The target is the uncharacterized protein YOR238W from Saccharomyces cerevisiae.

Target sequence: MDEKVELILVPCHSIWKSSSHPSDNSVNLGQLPEYWHLAPFQYEGNDHLAFIKHGLTAIKLLLQRFDTATVIFSGSQTKKEAGAISEAQSYYFLFEKLIRYVMSNDNIDVPNFDNELRLLLKEVKNLLSSQNVNVDELFYGGSITTEEFSLDSFDNLIYSIYRFEEVNKKFPQKITIIGFAFKMPRFISCHAKAIDYPQSNITYIGIDPKPANYNQTQLSKYYDDLVQMEDKNALSLFSSDWYATKDRLLTKKRSRNPFNRTAPYAQNIFCKENGKRIEGIEDDEEYFETKIKCKMPWSSPRQ

Starting nanobody sequence: QLQLVESGGGLVQAGGSLRLSCTASGSDYAMGWFRQGPGKEREFVASISWSGGTTYYADSVKGRFTISRDNAKNTLYLQMNSLKSEDTAVYYCAAGEWYSDLSYDYWGKGTRVTVSS

In silico complex, binder last:
């Protein structure tokens, strides 16, 4: 009997360009910002290095919990210029390439990785070697997969729960989310609560972006701005629109779907029978009390 | 929907200066400039936080280009000094919500800059 009980969730934030190659015969392992479809704000913080740290941290945890965990990369086909490739699938390709690279090379000193990422990569290589890991089994054996329909962080959580059930035939008893530290409150204090997922069963591991060559004053300002904009653009919005069915959050969600993807998760109560999303929930608290609380497969037992 | 309109492109001699503008129909976005030279992929030039307090530049333009914004006018600027022939490109204004879960971008139609030797 499969004993998979833990979802290790990696919300994705960009699309890796697998076809980009430097002219100097080095290999594209995602280490340069031009290897990604980055938004303007993602350059300052070297966000692409954080994306790699998130995925490697997930694989590290999987190697320590191989029999009981499934890693899910979560993100849709969000960039028209990238074509019909999802963020999640691009992460899957990158991390398979990166893991095969470290298994095939003694020298894994990747140019442009920062010190934190170099240490993390070395830790992962050591675990792979000490456990004599079969890379084909790691990537093709069902321990790492994708969720490719999410259009925001609420979707990252709820769709990955249903994707976990789709592949493992049961809902996760434990969730570990690996993402940006500044986003933890929206996942823990908004999304998990909005779907009645038990707080004791969900953990958040945060790794923030890191601007290069900033002094302490510049770093403080950067992280203060990061938290302020998180509150303005996401946390405060989700606090008044728990399920992202209204106004600004719905408009953002629609704009992230240039390829008109519809999630296939038949048991998802936030979709209508025809697969379309539920929209326009006027009273989120009443919706929670009447449709969600104590009624989800993952809800705590009534007593 | 956010609308972005660039202006200020033109023909300029090497070593000269040019100032690009981009008018946005809204605020609260991180904004930046990208460019696409003949036969090349679009590349990053510079970005600025929504507050205007933090700027970032590609290595190829550091010290020569200055990004700024006037939030009262919803206008982004790029001051380009000491222009070189390799700066010849279509320059695009771009905007994105700072630190959204899933990135998406708004792009202008571009303004052409030609640097003659």
């Amino acid at each position: 009997m499969d004993e998979k009980v833990e979802l290790i969730l990696v919300p994705c934030h960009s699309i890796w360009k697998s076809s980009s190659h430097p002219s100097d015969n080095s290999v594209n392992l995602g280490q340069l910002p031009e290897y990604w479809h980055l938004a303007p704000f993602q350059y300052e913080g070297n966000d692409h290095l954080a994306f790699i740290k998130h995925g490697l941290t997930a694989i590290k945890l999987l190697l320590q919990r191989f029999d009981t965990a499934t890693v899910i990369f979560s993100g849709s086909q969000t960039k028209k210029e990238a074509g019909a490739i999802s963020e999640a699938q691009s992460y899957y390709f990158l991390f398979e390439k990166l893991i095969r690279y470290v298994m095939s090379n003694d020298n894994i000193d990747v140019p442009n990785f920062d010190n934190e990422l170099r240490l993390l990569l070395k830790e992962v290589k050591n675990l792979l070697s000490s456990q004599n890991v079969n890379v084909d089994e790691l990537f093709y054996g069902g321990s790492i997969t994708t969720e490719e329909f999410s259009l925001d962080s609420f979707d990252n959580l709820i769709y990955s729960i249903y994707r976990f059930e789709e592949v493992n035939k049961k809902f996760p008893q434990k969730i570990t989310i690996i993402g940006f530290a500044f986003k933890m409150p929206r996942f823990i204090s908004c999304h998990a609560k909005a779907i009645d997922y038990p707080q004791s069963n969900i953990t958040y591991i945060g790794i923030d972006p890191k601007p290069a060559n900033y002094n302490q004053t510049q770093l403080s300002k950067y992280y203060d701005d990061l938290v302020q904009m998180e509150d303005k653009n996401a946390l405060s919005l989700f606090s008044s629109d728990w399920y992202a069915t209204k106004d600004r959050l719905l408009t953002k969600k629609r704009s992230r779907n240039p390829f008109n993807r519809t999630a296939p998760y038949a048991q998802n109560i936030f979709c209508k029978e025809n697969g379309k999303r539920i929209e326009g929930i006027e009273d989120d608290e009443e919706y929670f009390e009447t449709k969600i609380k104590c009624k989800m497969p993952w809800s705590s037992p009534r007593q | 929907q956010l609308q972005l309109v660039e202006s200020g492109g033109g023909l300029v001699q090497a070593g000269g200066s040019l100032r690009l503008s981009c008018t946005a129909s809204g605020s609260d976005y991180a904004m930046g400039w990208f460019r696409q030279g003949p036969g090349k992929e679009r590349e990053f030039v510079a970005s600025i936080s929504w507050s205007g307090g933090t700027t970032y530049y590609a290595d190829s333009v550091k010290g020569r280009f200055t990004i700024s914004r006037d939030n009262a006018k919803n206008t982004l600027y790029l001051q380009m000094n000491s222009l070189k022939s390799e700066d010849t490109a279509v320059y695009y204004c771009a905007a994105g919500e700072w630190y959204s879960d899933l990135s998406y971008d708004y792009w202008g139609k571009g303004t052409r800059v030609t640097v003659s030797s």

All structures and outcomes here are computed predictions, untested at the bench.

Problem: The binder's Gly26 makes no lasting contact, while its Thr54 rests against target Glu44 and Tyr214. What does G26R/T54S do?

Solution: Predicted affinity is slightly lower, so the starting design remains the incumbent. Ser54 hydrogen-bonds to Glu44, but Arg26 lands near target Arg248, where repulsion may contribute to the loss.

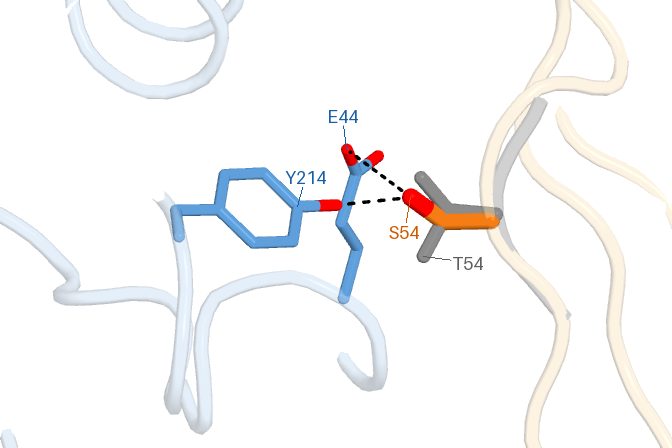
T54S beside Glu44 and Tyr214, with the old side chain gray, the new one orange and target residues blue. Only one of the repeated predictions is pictured each time, with dashes for its possible hydrogen bonds; the description keeps to bonds found in a majority of the models.

Problem: Binder Leu102 touches target Asp152 and Arg256. What if it changes along with Thr54, in T54S/L102M?

Solution: The pair is predicted to be tolerated, and the incumbent stays. Ser54 only grazes the target, while Met102 meets target Thr78, Ser255 and Arg256. Binder Glu97 loses its salt bridge to target Arg248, so gains and losses may cancel.

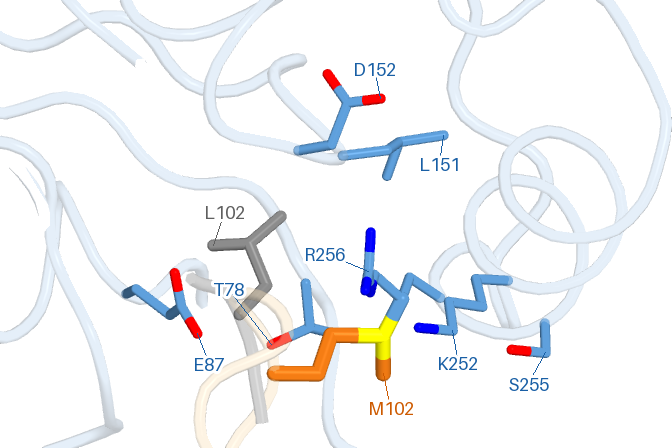
L102M among target Thr78, Asp152, Ser255 and Arg256.

Problem: How does T54Q fare alone, replacing the threonine next to target Glu44 and Tyr214?

Solution: It is predicted to be advantageous and becomes the incumbent. Gln54 keeps only the Glu44 contact, so the contacts do not readily explain the gain.

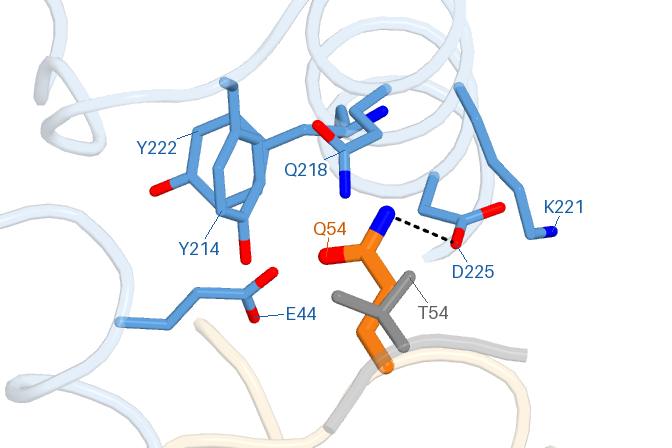
T54Q with target Glu44, Tyr214, Tyr222 and Asp225.

Problem: Binder Ala30 lies against target Phe41, and Gln54 against target Glu44. What comes of A30V/Q54S?

Solution: Predicted affinity is lower, and the variant is dropped. Val30 reaches target Pro40 as well as Phe41, and Ser54 hydrogen-bonds to Glu44. The branched valine may fit awkwardly, though its effect is not isolated.

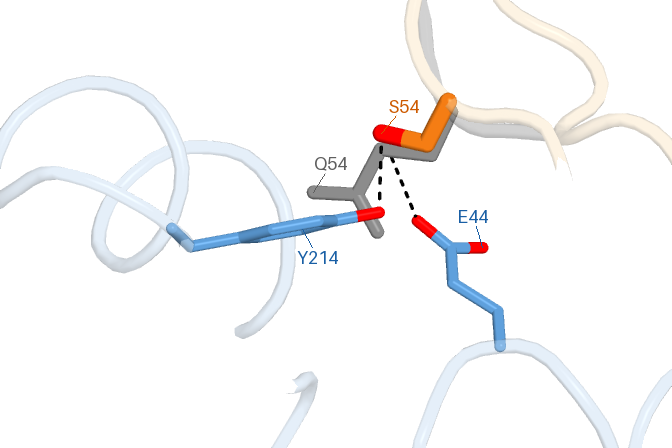
Q54S near target Glu44 and Tyr214.

Problem: Binder Ala30 touches target Phe41, Gly32 grazes target Pro40, and Gly53 has no regular partner. What about A30F/G32F/G53Q?

Solution: This is predicted to be severely damaging, and the incumbent holds. The binder cannot be placed reliably, leaving no contacts to interpret. Two new aromatic rings may overcrowd the surface facing Pro40 and Phe41.

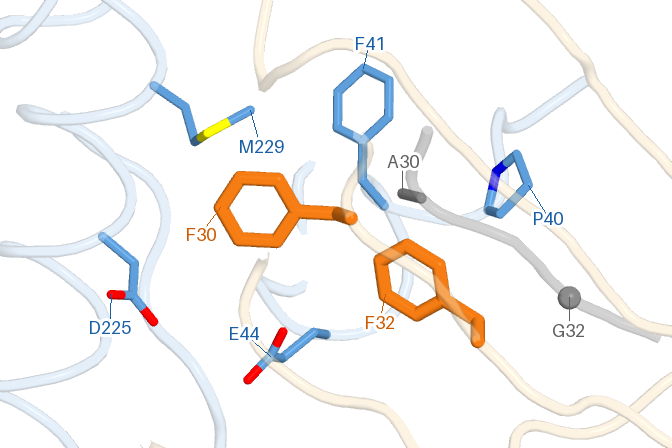
A30F/G32F with target Pro40, Phe41 and Met229.

Problem: Binder Ser27 and Tyr29 make no consistent contact, while Gln54 meets target Glu44. How does S27F/Y29S/Q54S compare?

Solution: The variant has lower predicted affinity and is set aside. Phe27 and Ser29 find no partners, and Ser54 again hydrogen-bonds to Glu44. The contacts leave the loss unexplained.

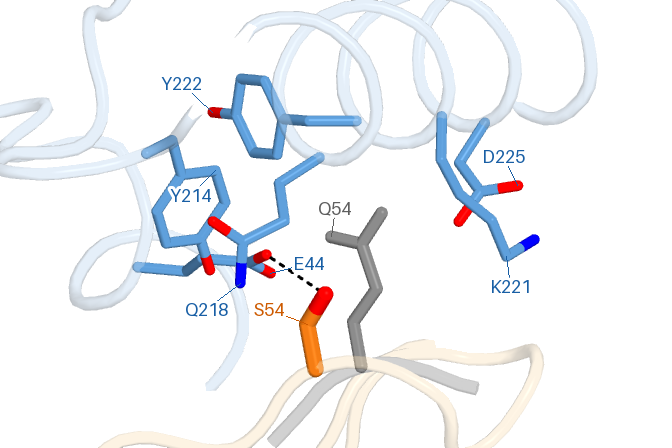
Q54S among target Glu44, Tyr214 and Asp225.

Problem: Binder Ser47 sits against target Pro40. What happens with S47Y?

Solution: Predicted affinity is essentially unchanged, and the replacement is not kept. Tyr47 covers target Pro40, Phe41 and Glu44, hydrogen-bonding to the last. However, the binder shifts, and its Tyr104 leaves target Ser255 and Arg256, which may offset the gain.

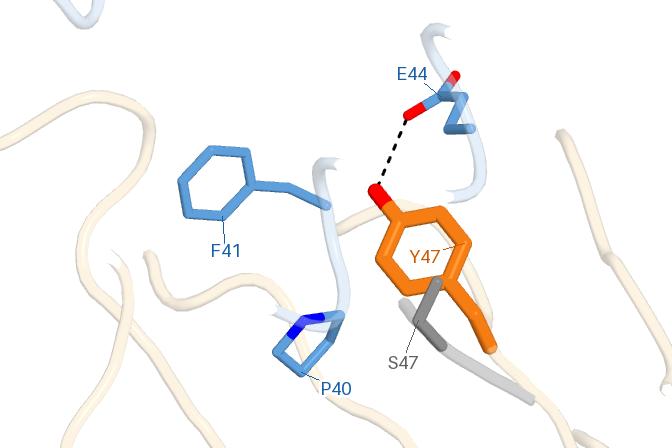
S47Y with target Pro40, Phe41 and Glu44.

Problem: What if S47A/Q54S trims the binder side chains touching target Pro40 and Glu44?

Solution: The pair is predicted to be tolerated, without displacing the incumbent. Ala47 just brushes Pro40, and Ser54 hydrogen-bonds to Glu44. This suggests that serine at 54 does not by itself explain the earlier losses.

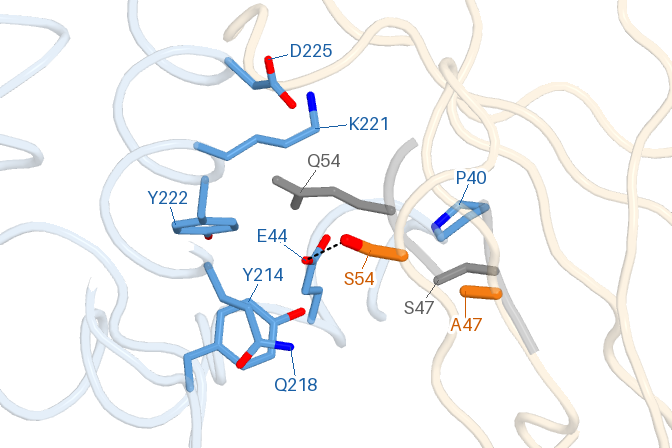
S47A/Q54S near target Pro40, Glu44 and Tyr214.

Problem: At those same contacts with target Pro40 and Glu44, what does S47Y/Q54R do?

Solution: Predicted affinity is higher, and both replacements enter the incumbent. Tyr47 again spans target Pro40, Phe41 and Glu44. Arg54 lies against target Tyr222 and forms salt bridges with target Glu44 and Asp225. Since S47Y alone is neutral, arginine probably makes the difference, alone or together with the tyrosine: its long, positive side chain can reach both acids.

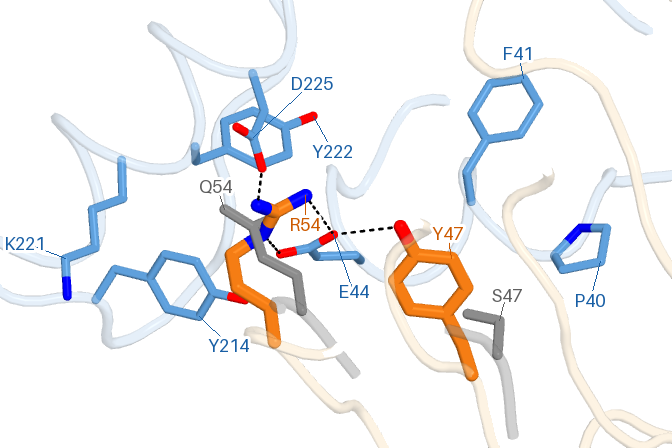
S47Y/Q54R with target Pro40, Phe41, Glu44, Tyr222 and Asp225.

Problem: Binder Trp98 contacts target Phe41, Tyr222, Asp225, Leu226 and Met229, and Leu102 meets target Leu151, Asp152 and Arg256. The binder's Ser103 makes only glancing contact, and its Gly96 and Tyr106 none that lasts. What follows from G96S/W98P/L102T/S103D/Y106V?

Solution: The set is predicted to be advantageous and is carried forward. Ser96 gains target Phe41, while Pro98 retains Phe41, Met229 and a backbone hydrogen bond to target Asn233. Thr102 meets target Lys252 and Arg256; Asp103 and Val106 remain peripheral. Proline may stiffen the loop in a useful shape, but no single replacement can claim the gain.

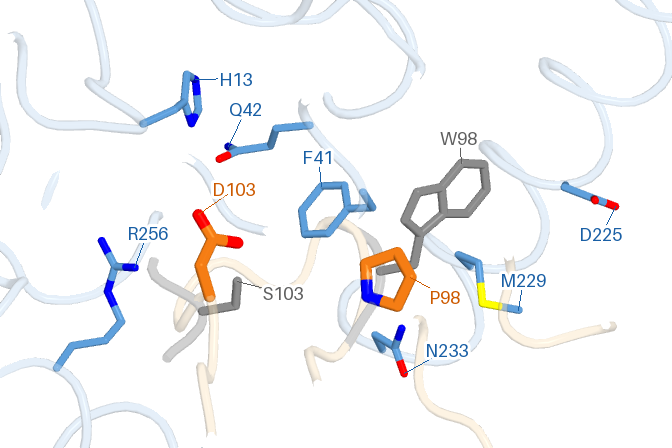
W98P/S103D with target Phe41, Met229, Asn233 and Arg256.

Problem: Binder Arg54 bridges target Glu44 and Asp225, while the binder's Tyr29 and Val106 lack steady partners. How does Y29F/R54S/V106Y perform?

Solution: It is predicted to be damaging and is discarded. Ser54 only skims Glu44, and Phe29 and Tyr106 add no contacts. The missing salt bridges are the likeliest cause.

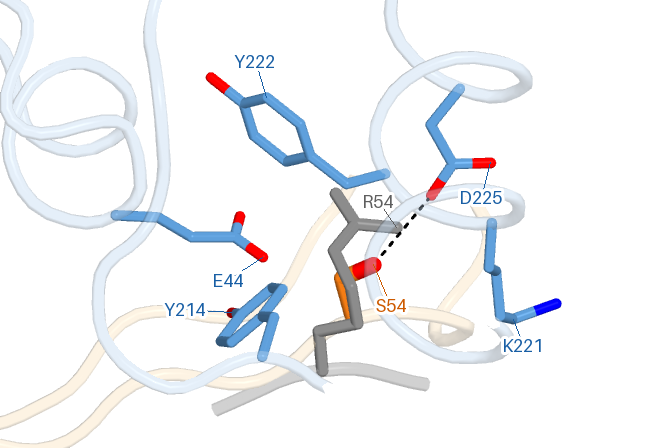
R54S beside target Glu44, Tyr222 and Asp225.

Problem: Binder Asp28 and Glu97 pair with target Lys232 and Lys252 respectively, and Trp50 touches target Gln228 and Met229. What is the effect of D28W/W50S/E97K?

Solution: Predicted affinity is far lower, so the incumbent stands. Both salt bridges vanish, Trp28 and Ser50 hardly reach the target, and Lys97 sits near target Arg248. Removing acids from a basic patch and adding a positive charge plausibly explains much of the loss.

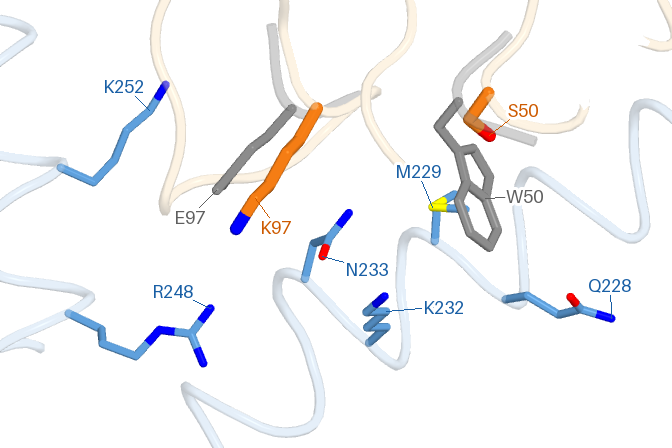
W50S/E97K with target Met229, Arg248 and Lys252.

Problem: Binder Ser49 has no stable contact. Does S49H change anything?

Solution: The replacement is predicted to be tolerated but is not adopted. His49 hydrogen-bonds to target Asp225, while binder Arg54 loses packing against target Glu44 and Tyr222, perhaps an even trade.

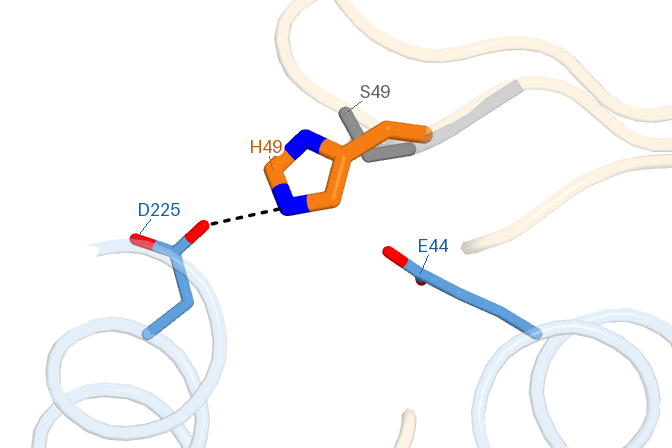
S49H near target Glu44 and Asp225.

Problem: Binder Ala30 brushes target Phe41, which Ser96 also touches. Binder Gly53 grazes target Lys221, and Tyr104 rests on target Ser255. Where does A30S/G53D/S96A/Y104M lead?

Solution: Predicted affinity is higher, making this the incumbent. Asp53 forms a salt bridge with Lys221, despite lying near target Asp225. Ala96 and Met104 keep their predecessors' partners, and Ser30 stays marginal. The new charge pair may help, though it is not tested alone.

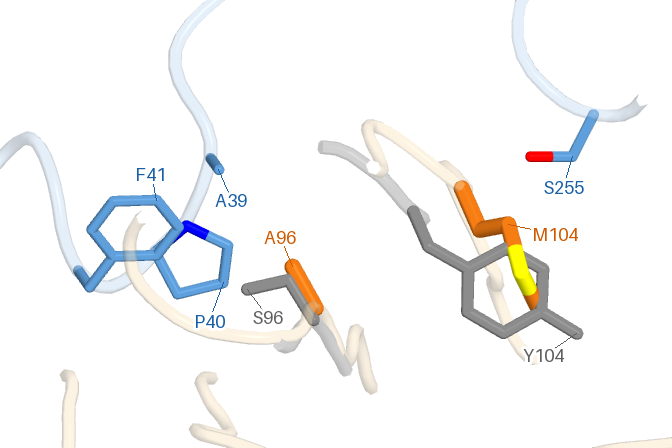
S96A/Y104M with target Pro40, Phe41 and Ser255.

Problem: Binder Arg54 pairs with target Glu44 and Asp225, while Asp101 bonds to target Ser153 and Arg186. What does R54M/D101K bring?

Solution: The variant is predicted to be highly damaging and is rejected. Met54 touches target Tyr214 and Gln218, with no charge to offer the acids. Lys101 finds target Glu87 but gives up Ser153 and Arg186 and sits near the like charge of target Arg256. Disrupting both polar networks probably outweighs the new salt bridge.

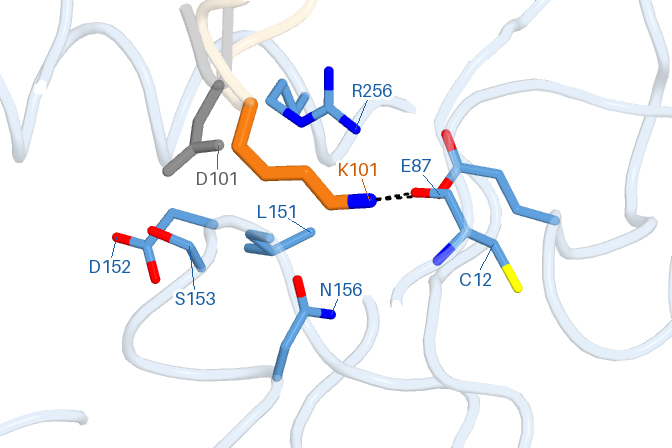
D101K among target Glu87, Asp152, Ser153 and Arg256.

Problem: Binder Gly26 has no regular partner, and Ser30 skims target Pro40 and Phe41. How about G26E/S30A?

Solution: Predicted affinity holds level, and the incumbent stays. Glu26 finds no partner and Ala30 only grazes Phe41, consistent with modest changes at lightly engaged positions.

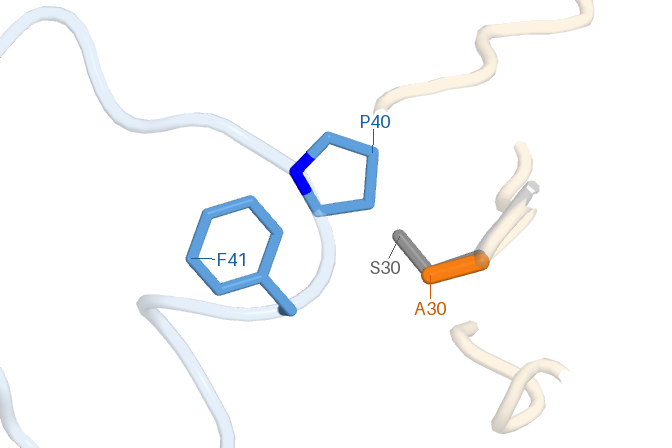
S30A beside target Pro40 and Phe41.

Problem: Binder Met31 brushes target Pro40, and Trp50 touches target Met229. Binder Tyr99 nestles among target Phe41, Phe182, Pro209 and Leu226, hydrogen-bonding to target Asp47 and Tyr222. What results from M31I/W50V/Y99V?

Solution: The set is predicted to be tolerated, though it is not retained. Ile31 stays marginal and Val50 loses contact. Val99 gives up the side-chain hydrogen bonds but meets target Phe182, Leu226, Met229 and Glu230, while binder Asp101 gains a salt bridge to target Lys183. These contacts may compensate for the missing rings.

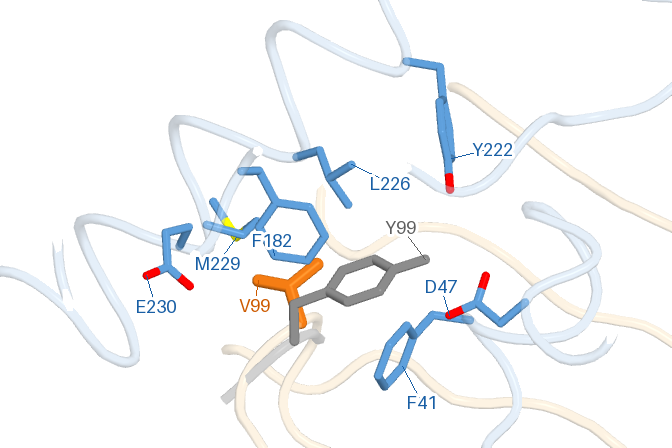
Y99V among target Phe41, Asp47, Phe182, Leu226 and Met229.

The best design overall is the incumbent established by A30S/G53D/S96A/Y104M. Relative to the start it carries A30S/S47Y/G53D/T54R/G96A/W98P/L102T/S103D/Y104M/Y106V. Its predicted affinity is far higher, and its interface is modelled with moderate confidence.

Final sequence: QLQLVESGGGLVQAGGSLRLSCTASGSDYSMGWFRQGPGKEREFVAYISWSGDRTYYADSVKGRFTISRDNAKNTLYLQMNSLKSEDTAVYYCAAAEPYSDTDMDVWGKGTRVTVSS

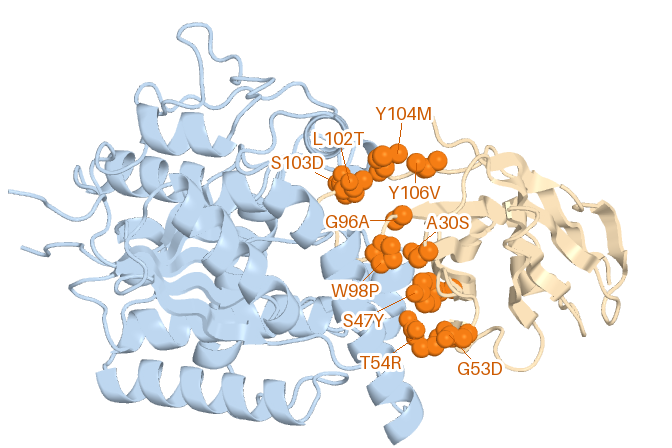
The final complex, with the target pale blue, the binder pale orange and side chains that differ from the start as orange spheres.

The predictions favor a binder that matches this target's charges patch by patch. They prefer arginine at binder position 54, between target Glu44 and Asp225. Acids suit binder positions 28, 53, 97 and 101, which face target Lys232, Lys221, the Arg248 and Lys252 pair, and Arg186 respectively, although that evidence comes from combined replacements.

Around target Pro40, Phe41 and Met229, the favored design offers nonpolar surface from Tyr47, a small residue at 96 and Pro98. Binder position 99 appears to suit a side chain that can pack against target Phe182 and Leu226, whether tyrosine or valine. The predictions argue against bulky residues at binder positions 30 and 32 together, against giving up Arg54, and against variants that put lysine in place of the acid at 97 or 101.